Target, the methylated-DNA--[protein]-cysteine S-methyltransferase from Syntrophales: MKIHSGDEAMYYQLIGAAERKLGVVWCSAGDDFLLERIYLPRGQAQLAAKIRKEFPRVNMTERKIPGDTARKIEKIFNGSKVEFDLSLFNWDNLQKFAVQVLREAYKIPRGKVISYSGLAYKSGSPKAARAVGTVMAKNPFPLIIPCHRVVRSDGSLGGFGGGAAMKQEMLSSEGVFADTSGHIPEKYFWK

Starting binder, a nanobody (VHH) of 118 residues: QVQLVESGGGLVRPGGSLRLSCAASGSVSGINNMGWYRQAPGKQRELVARIIGYGTIEYADSVKGRFTISRDNAKNAVYLQMNSLKPEDTAVYYCNAVRDDDEEEEYWGQGTQVTVSS

A model of the two together, with the target as the first chain:
Amino acid sequence: MKIHSGDEAMYYQLIGAAERKLGVVWCSAGDDFLLERIYLPRGQAQLAAKIRKEFPRVNMTERKIPGDTARKIEKIFNGSKVEFDLSLFNWDNLQKFAVQVLREAYKIPRGKVISYSGLAYKSGSPKAARAVGTVMAKNPFPLIIPCHRVVRSDGSLGGFGGGAAMKQEMLSSEGVFADTSGHIPEKYFWK
Amino acid sequence: QVQLVESGGGLVRPGGSLRLSCAASGSVSGINNMGWYRQAPGKQRELVARIIGYGTIEYADSVKGRFTISRDNAKNAVYLQMNSLKPEDTAVYYCNAVRDDDEEEEYWGQGTQVTVSS
């Protein structure tokens, strides 16, 4: 589905407990909808400002995503293992390589991590670890596509859009614990 | 089976502080929602504070600014620092833990008495 035609409306919804909320930008397309962007938790005013800056045509009034999608996102954020329908994402503005990497990243199990080079290998481009890093840094669907589970080969955490503290908190809540030097031990690596 | 072991309750004067601890043991895989409830005599059990998922914290309005919840994921433990205690904080405090995923399993501690009295 293409965004920014004159006939399509773009909305946002804030999801979660009152103090920190996820943000989701979504668009309607006839009777259907697609998710455009997920934002990791921050304060409501800061989040709304960031959404409006990045999506200038978004409707100023918050609007619920149709169906149970917001509930599923909230359950995943609360630590539940919920299968998510990736066809709900707007993939149309992403390059083919990015789509391949993001789809493979979705498969990383909770409680496991993979290196950037490991993800490059699983994505069919074994020499493309730096390009995978760029895809992870620009991941439009964090949380659902678990870029926090992608780390460096030596077990150091690498970058994360929500900051290193949030990445470590998300991993520890999934049972993945760094050693005393801050590195993820080999036992947590997938495969 | 999950077992919750609470500690740190007691008698304290108004304005004082207590720190409650709760550790989960047994089949703890998948527990990532932990918190504290309390029940005063003649009243229903009420939420005091909880930590959910990746670190969402909720407090009852009556304790905001006075109580602080924290957790240690490696120890499967949750803590409640209670400052500026008031007589109305007198209650039995219960640790609560919820196992996640497709089926919610809920566990409760036996409770620890907190009494705020001059």
């Amino acid at each position: 589905m293409k965004i920014h035609s004159g006939d399509e409306a773009m909305y946002y919804q804030l999801i979660g407990a009152a103090e920190r909320k996820l943000g989701v930008v979504w668009c309607s397309a006839g009777d259907d909808f697609l998710l455009e962007r997920i934002y990791l938790p921050r304060g409501q005013a800061q989040l709304a400002a960031k959404i409006r800056k990045e999506f200038p045509r978004v409707n100023m009034t918050e609007r619920k995503i149709p169906g149970d999608t917001a509930r599923k996102i909230e359950k995943i954020f609360n630590g539940s293992k919920v299968e998510f329908d990736l066809s709900l994402f707007n993939w149309d503005n992403l390059q083919k390589f990015a789509v391949q990497v993001l789809r493979e990243a979705y498969k990383i199990p909770r409680g496991k991590v993979i290196s950037y080079s490991g993800l490059a290998y699983k994505s069919g481009s074994p020499k493309a670890a730096r390009a995978v890093g760029t895809v992870m840094a620009k991941n439009p669907f964090p949380l659902i596509i678990p870029c926090h589970r992608v780390v460096r080969s030596d077990g150091s955490l690498g970058g994360f859009g929500g900051g290193a503290a949030m990445k470590q908190e998300m991993l520890s809540s999934e049972g993945v614990f760094a050693d005393t030097s801050g590195h993820i031990p080999e036992k947590y690596f997938w495969k | 089976q999950v077992q919750l072991v609470e500690s740190g309750g007691g008698l304290v004067r108004p304005g004082g502080s207590l720190r409650l601890s709760c550790a989960a043991s047994g089949s703890v895989s998948g527990i990532n929602n932990m918190g504290w409830y309390r029940q005063a005599p003649g009243k229903q059990r009420e939420l005091v504070a909880r930590i959910i998922g990746y670190g969402t914290i909720e407090y009852a309005d009556s304790v905001k600014g006075r109580f602080t919840i924290s957790r240690d994921n490696a120890k499967n433990a949750v803590y409640l620092q209670m400052n500026s205690l008031k007589p109305e904080d007198t209650a039995v405090y219960y640790c609560n833990a919820v196992r996640d995923d497709d089926e919610e399993e809920e566990y409760w501690g036996q409770g620890t008495q907190v009494t705020v009295s001059s």

The site combines helical residues of the target, including Phe77, Asn78, Glu169, Met170 and Glu174, with loop residues such as Arg20, Gly79, Arg110 and Phe177. The nanobody, numbered sequentially rather than by an antibody scheme, meets it with all three CDR loops and part of its framework. Binder Ile52 rests against target Asn78, binder Arg71 forms a salt bridge with target Glu169, and binder Asn73 and Ala74 lie against target Phe177.

All structures here, and all verdicts on whether binding rises, falls or holds, come from computation rather than measurement. Each design adds a substitution to the baseline, the best design so far, and is compared with it.

The design with p.Gly55His, in CDR2, comes out behind in the prediction. The backbone of binder Gly55 hydrogen-bonds to target Arg20, whereas the histidine variant cannot be placed on the target with confidence. Glycine allows close approaches and unusual backbone angles, either of which a bulky ring might prevent.

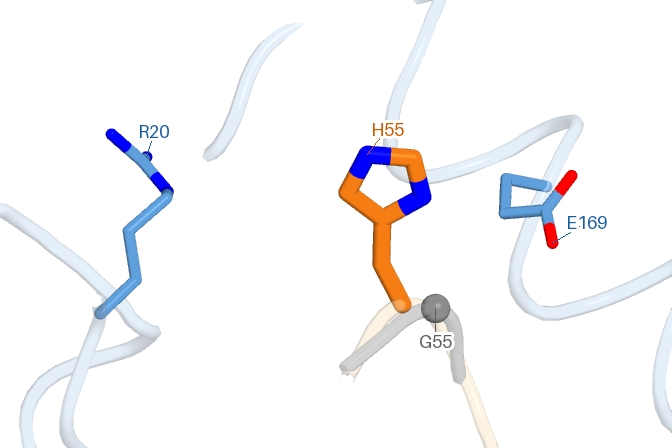
Close-up of p.Gly55His near target Arg20 and Glu169, with the old side chain in gray, the new one in orange and target residues in blue. In every panel, a dashed line is a polar contact in that particular model; the discussion ignores those that don't recur across predictions.

In CDR1, p.Asn32Glu is computed to be unfavorable. Binder Asn32 hydrogen-bonds to the backbone of target Gly79, and with glutamate the binding arrangement becomes uncertain. Glutamate is longer, charged and unable to donate a hydrogen bond, so it may be a poor match for this stretch of backbone.

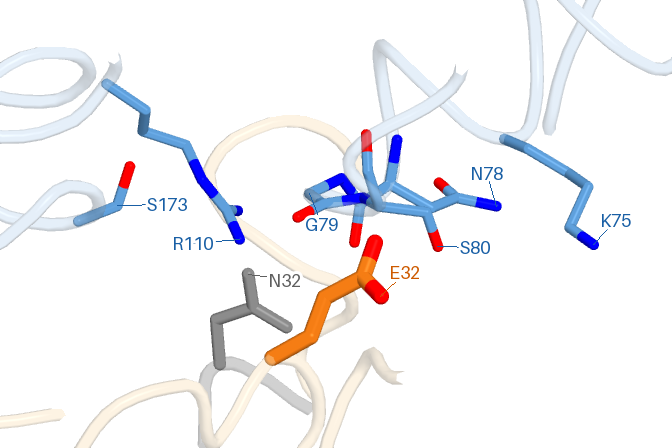
The p.Asn32Glu variant laid onto the earlier design's pose, near target Asn78, Gly79 and Ser80.

The CDR2 substitution p.Tyr54His is predicted to impair binding. Binder Tyr54 nestles among target Phe77, Leu143, Met170 and Glu174, hydrogen-bonds to Glu174, and makes a backbone-to-backbone hydrogen bond with Phe77. No reliable placement emerges with histidine, whose smaller, more polar ring probably suits this largely hydrophobic pocket less well.

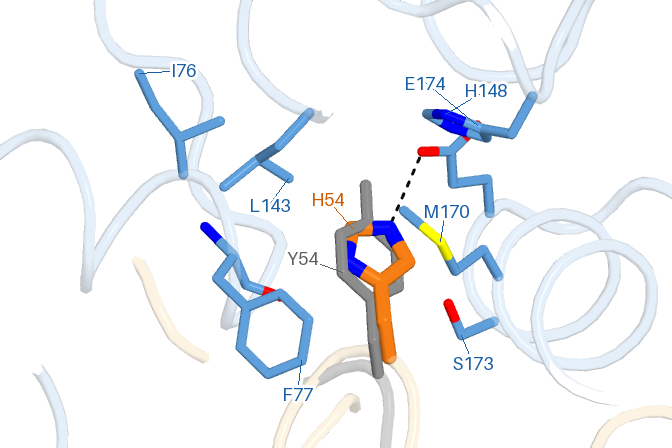
Position 54 with p.Tyr54His, among target Phe77, Leu143, Met170 and Glu174.

With p.Asn32Gln, affinity is expected to fall. Glutamine keeps the amide that binder Asn32 offers to the backbone of target Gly79, but carries it one methylene farther out, and the modelled complex becomes doubtful. Since this neutral replacement fares poorly just as glutamate does, reach seems to matter and charge cannot be the whole explanation.

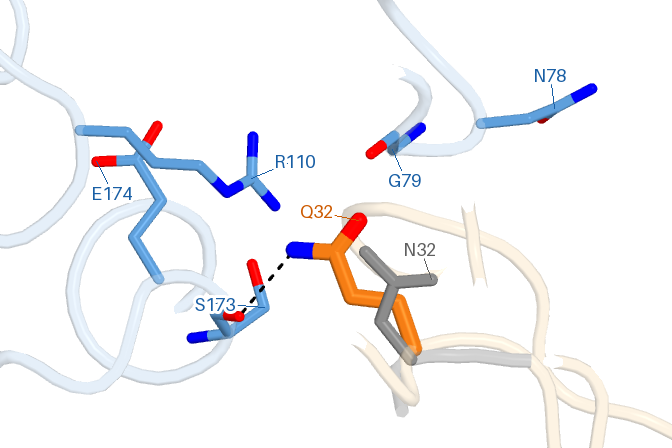
A view of p.Asn32Gln beside target Asn78, Gly79 and Arg110.

In CDR3, p.Glu104Ile is predicted to improve binding, and it becomes part of the baseline. Neither residue keeps steady contact with the target, but contacts appear elsewhere. Binder Asn32 settles against target Gly79, and the backbones of binder Tyr54 and Asp100 hydrogen-bond to target Arg20 and Ser80, respectively. Position 104 lies in a long run of acidic residues, so removing a charge may ease repulsion within the loop and help the nanobody seat itself.

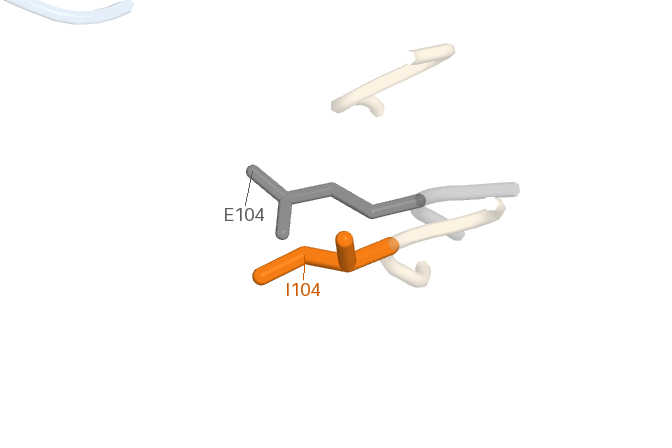
Close-up of p.Glu104Ile, with no target residue near enough to be drawn.

The design carrying p.Tyr54Leu falls far behind in the prediction. In this baseline, binder Tyr54 fills the space among target Phe77, Leu143, Met170 and Glu174, with hydrogen bonds to Glu174 and, through its backbone, Arg20. Leucine leaves the docking unresolved. Hydrophobicity alone appears insufficient, perhaps because a short, branched side chain cannot cover the same surface as a flat ring.

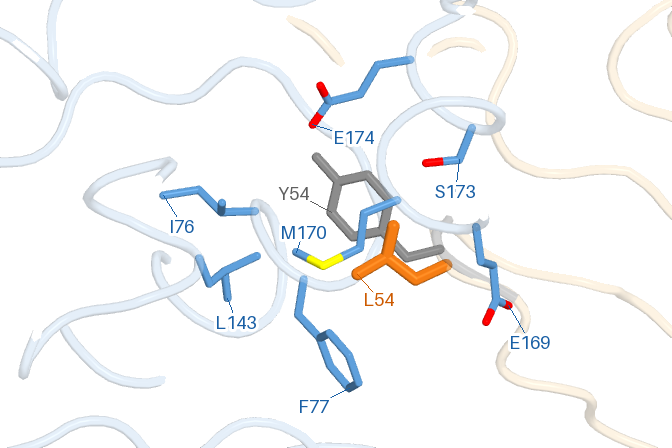
The p.Tyr54Leu substitution, surrounded by target Phe77, Leu143, Met170 and Glu174.

Next door, p.Gly53Val is computed to be strongly unfavorable. Binder Gly53 makes a backbone-to-backbone hydrogen bond with target Asn78, and the valine variant has no dependable position on the target. Where two main chains come this close, there is probably little room for a side chain.

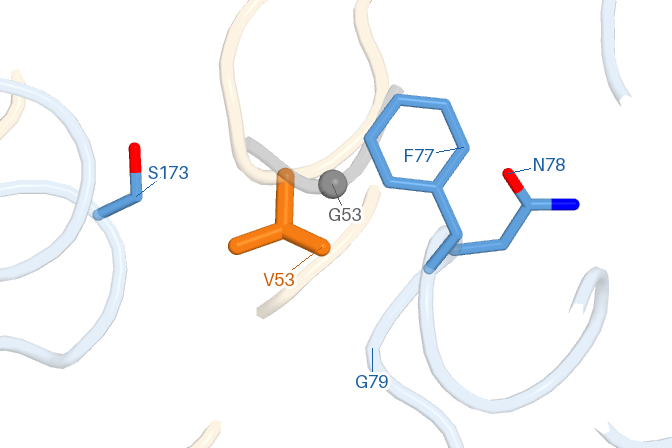
Position 53 with p.Gly53Val, next to target Phe77, Asn78 and Gly79.

The CDR1 substitution p.Asn33Gln is expected to enhance affinity and is carried forward. Neither asparagine nor the slightly longer glutamine touches the target consistently here, so the contacts do not explain the gain.

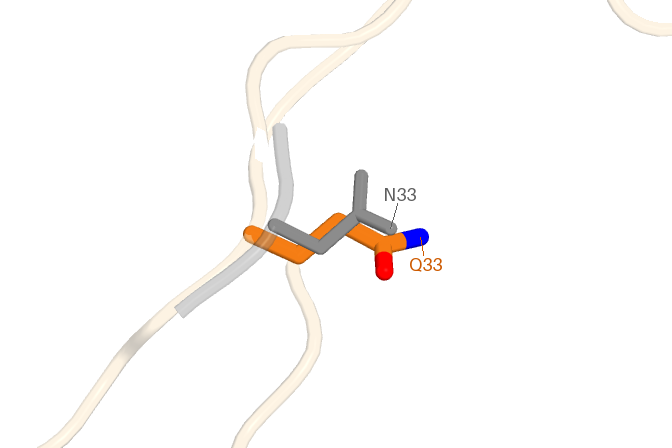
Close-up of p.Asn33Gln, where no target residue lies within drawing range.

In CDR2, p.Thr56Glu comes out behind in the prediction. Binder Thr56 only grazes target Arg20, Phe77 and Asn78, while glutamate lies against Ala18 and Phe77 and forms a salt bridge with Arg20. Meanwhile, the backbone hydrogen bond from binder Tyr54 to that same arginine disappears. The new charge pair may draw Arg20 away from its former partner, a reminder that an added contact can come at the expense of an existing one.

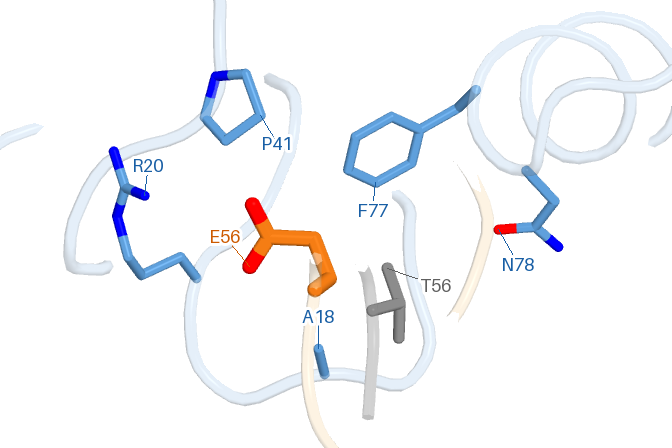
A view of p.Thr56Glu with target Ala18, Arg20, Phe77 and Asn78.

With p.Ile104Lys, predicted binding is essentially unchanged, and the baseline keeps isoleucine. Neither side chain engages the target steadily. Because a positively charged residue does about as well as a hydrophobic one, the earlier gain probably owes more to losing glutamate than to any special property of isoleucine.

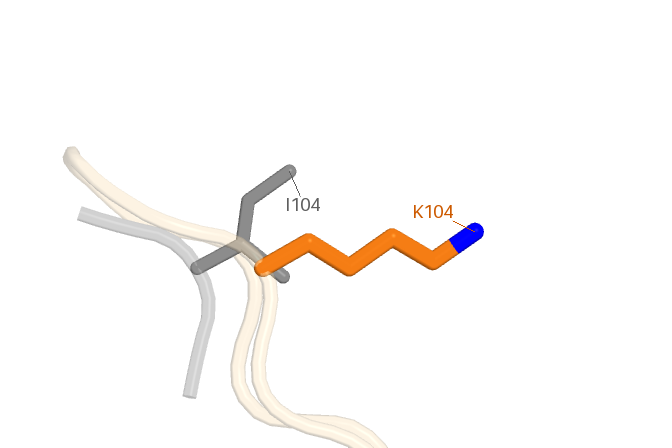
The p.Ile104Lys substitution, with no target residue close enough to appear.

The reversion p.Ile104Glu is predicted to impair binding. Like isoleucine, the restored glutamate has no lasting contact with the target. Taken together, the variants at this position suggest that negative charge is an indirect liability, even in a baseline that now includes Gln33.

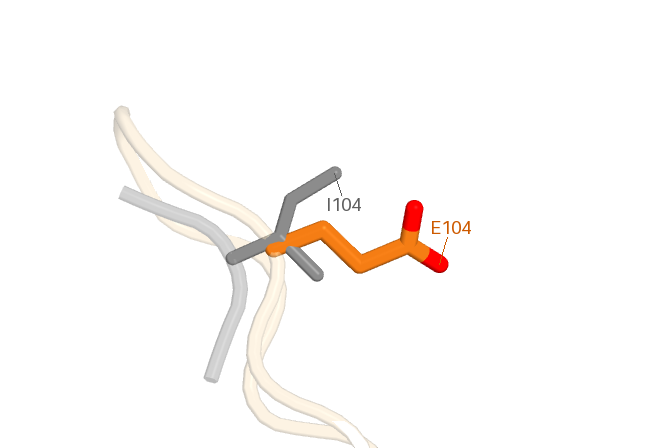
Position 104 with p.Ile104Glu, too far from the target for any of its residues to be drawn.

Back in CDR2, p.Tyr54Phe is computed to be favorable and joins the baseline. Removing the hydroxyl gives up the hydrogen bond to target Glu174. The backbone bond to Arg20 and the packing against Leu143 and Glu174 also go. The ring keeps target Phe77 and Met170 as neighbors and now meets Pro41, Met166 and Glu169. Read alongside histidine and leucine, this suggests that the pocket prefers a large aromatic ring, which may settle more comfortably without a polar tip.

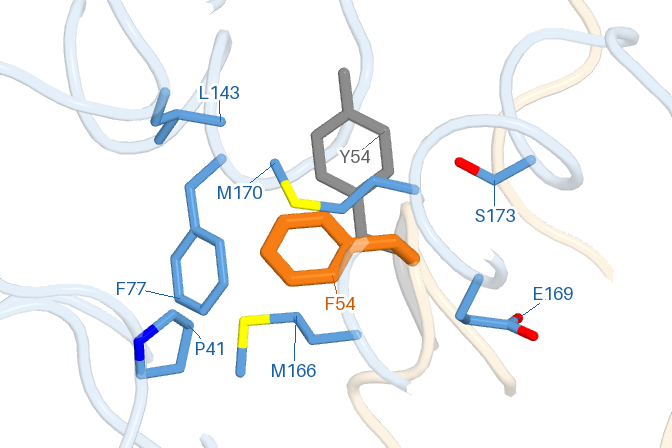
Close-up of p.Tyr54Phe among target Pro41, Phe77, Met166, Glu169 and Met170.

The substitution p.Asn32Ile is expected to reduce affinity sharply. By now, binder Asn32 hydrogen-bonds to the backbone of target Asn78 and to Ser80 while resting against Gly79. Isoleucine's side chain can make neither bond, and the variant's placement is unreliable. With glutamate and glutamine also disfavored, the position seems to need both the polarity and the short reach of asparagine.

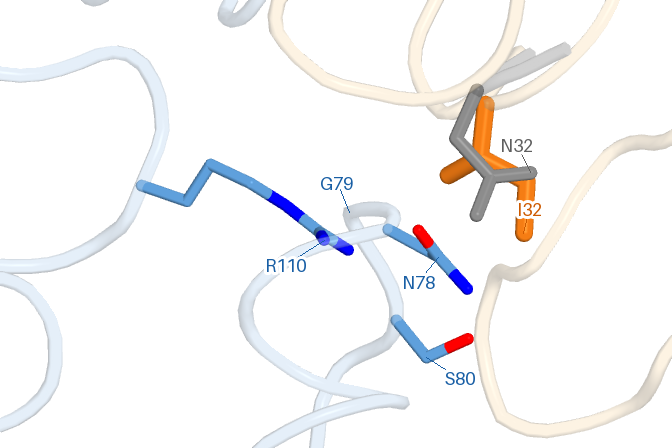
A view of p.Asn32Ile beside target Asn78, Gly79, Ser80 and Arg110.

Also in CDR1, p.Ser29Phe comes out far ahead in the prediction and is kept in the baseline. Binder Ser29 has no stable contact with the target, whereas phenylalanine lies against target Arg110 and Gly111. An aromatic face can pair well with an arginine side chain and with the exposed backbone at a glycine. The ring probably extends the interface onto a surface that serine is too small to reach.

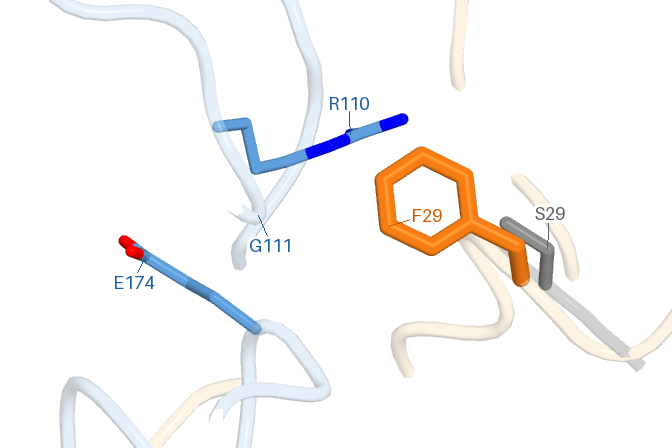
The p.Ser29Phe substitution with target Arg110, Gly111 and Glu174.

For p.Phe54Pro, the computed effect is strongly unfavorable. Proline still touches target Phe77 and Met170, but loses the contacts that binder Phe54 makes with Pro41, Met166 and Glu169. Its small ring, tied back to the main chain, presumably leaves much of the pocket empty and may also constrain CDR2.

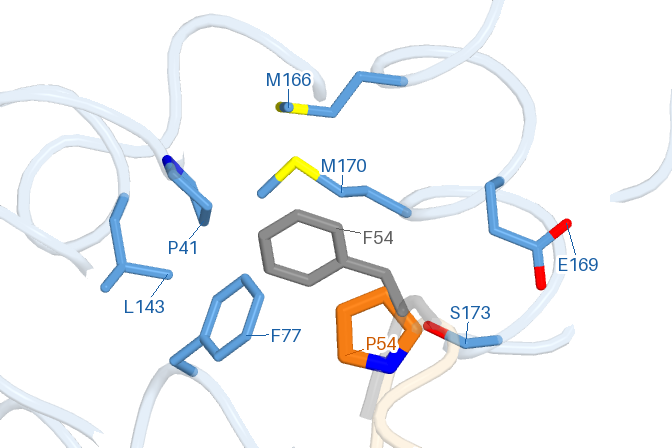
Position 54 with p.Phe54Pro, amid target Pro41, Phe77, Met166, Glu169 and Met170.

In CDR3, p.Asp101Ser is predicted to impair binding severely. Binder Asp101 forms a salt bridge with target Arg110 and hydrogen-bonds to the backbone of Lys81, while serine merely brushes Lys81. Elsewhere, binder Asp100 gains a hydrogen bond to target Ser80, and binder Phe54 loses touch with target Met166. Unlike the glutamate at 104, this acidic residue has a positive partner on the target, which likely explains why removing it costs so much.

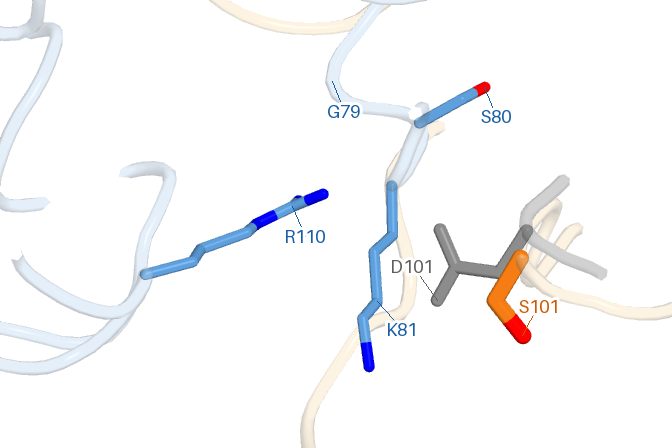
Close-up of p.Asp101Ser near target Ser80, Lys81 and Arg110.

The design with p.Gly53Glu lands far behind in the prediction. The baseline has the backbone hydrogen bond between binder Gly53 and target Asn78, but with glutamate no trustworthy arrangement is found. A flexible, charged side chain fares as poorly as the branched, nonpolar valine, which points to a need for glycine's small size or backbone freedom.

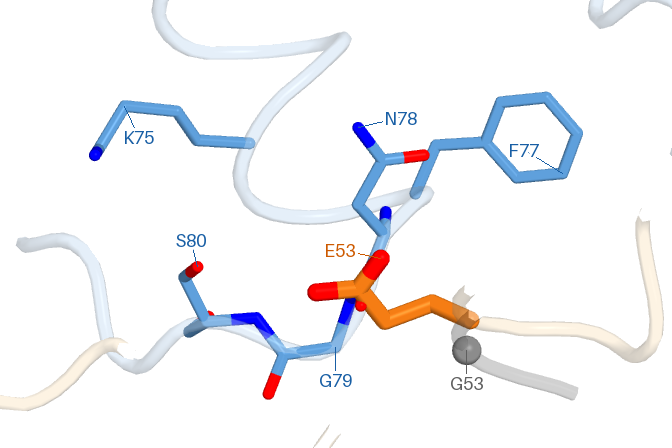
The p.Gly53Glu variant superimposed on the earlier design's pose, near target Phe77, Asn78 and Gly79.

In CDR3, p.Asp100Thr is expected to reduce affinity greatly. Binder Asp100, paired with target Arg110 in the starting design, now forms a salt bridge with Lys75 and hydrogen-bonds through its backbone to Ser80. The threonine variant cannot be positioned with any assurance. Threonine cannot replace the charge pair, and its branching may also disturb the local backbone.

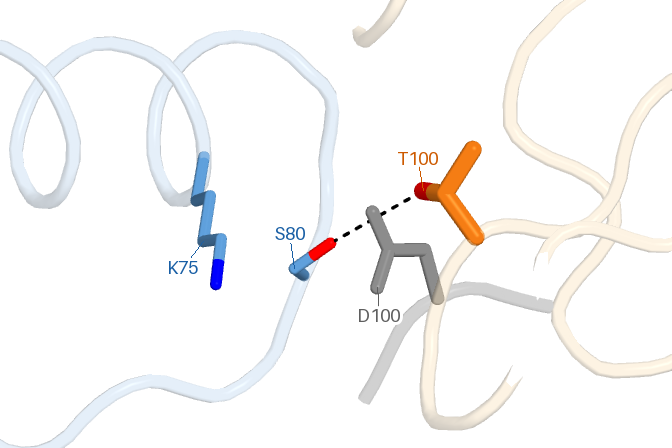
A view of p.Asp100Thr with target Lys75 and Ser80.

The best design overall is p.Ser29Phe + p.Asn33Gln + p.Tyr54Phe + p.Glu104Ile. It comes out far ahead of the starting nanobody in the prediction, and its interface is modelled with confidence.

Its sequence is: QVQLVESGGGLVRPGGSLRLSCAASGSVFGINQMGWYRQAPGKQRELVARIIGFGTIEYADSVKGRFTISRDNAKNAVYLQMNSLKPEDTAVYYCNAVRDDDEIEEYWGQGTQVTVSS

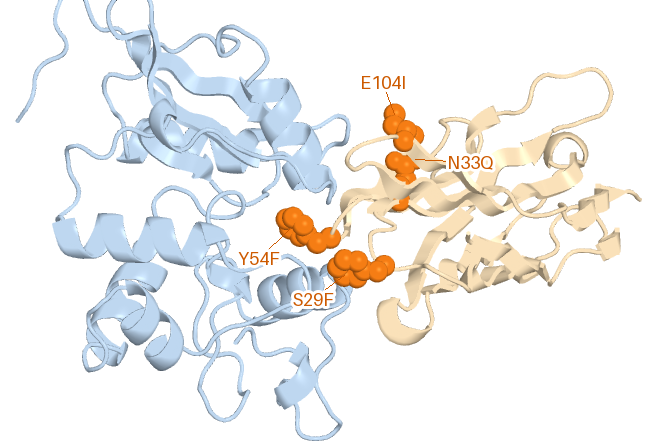
The whole final complex, with the target in pale blue, the binder in pale orange and the side chains that differ from the start as orange spheres.

Against this target, the predictions favor aromatic rings at two places. Binder Phe54 fills the pocket around target Pro41, Phe77, Met166 and Met170, and binder Phe29 covers target Arg110 and Gly111. The target stretch from Asn78 to Ser80 appears to want a close, polar fit, supplied by the short amide of binder Asn32 and the bare backbone of Gly53. Binder Asp100 and Asp101 provide negative charge where target Lys75 and Arg110 can answer it. Binder Ile52 and the framework residues Arg71, Asn73 and Ala74 complete the modelled interface at target Asn78, Glu169, Ser172 and Phe177, though no substitution tests them.

The predictions disfavor smaller or nonaromatic residues at binder position 54, longer or nonpolar ones at 32, added bulk at glycines 53 and 55, and loss of either paired aspartate. They also disfavor glutamate at 56, despite its salt bridge. Away from the contact surface, they prefer glutamine to asparagine at 33, and isoleucine or lysine to an unpartnered glutamate at 104.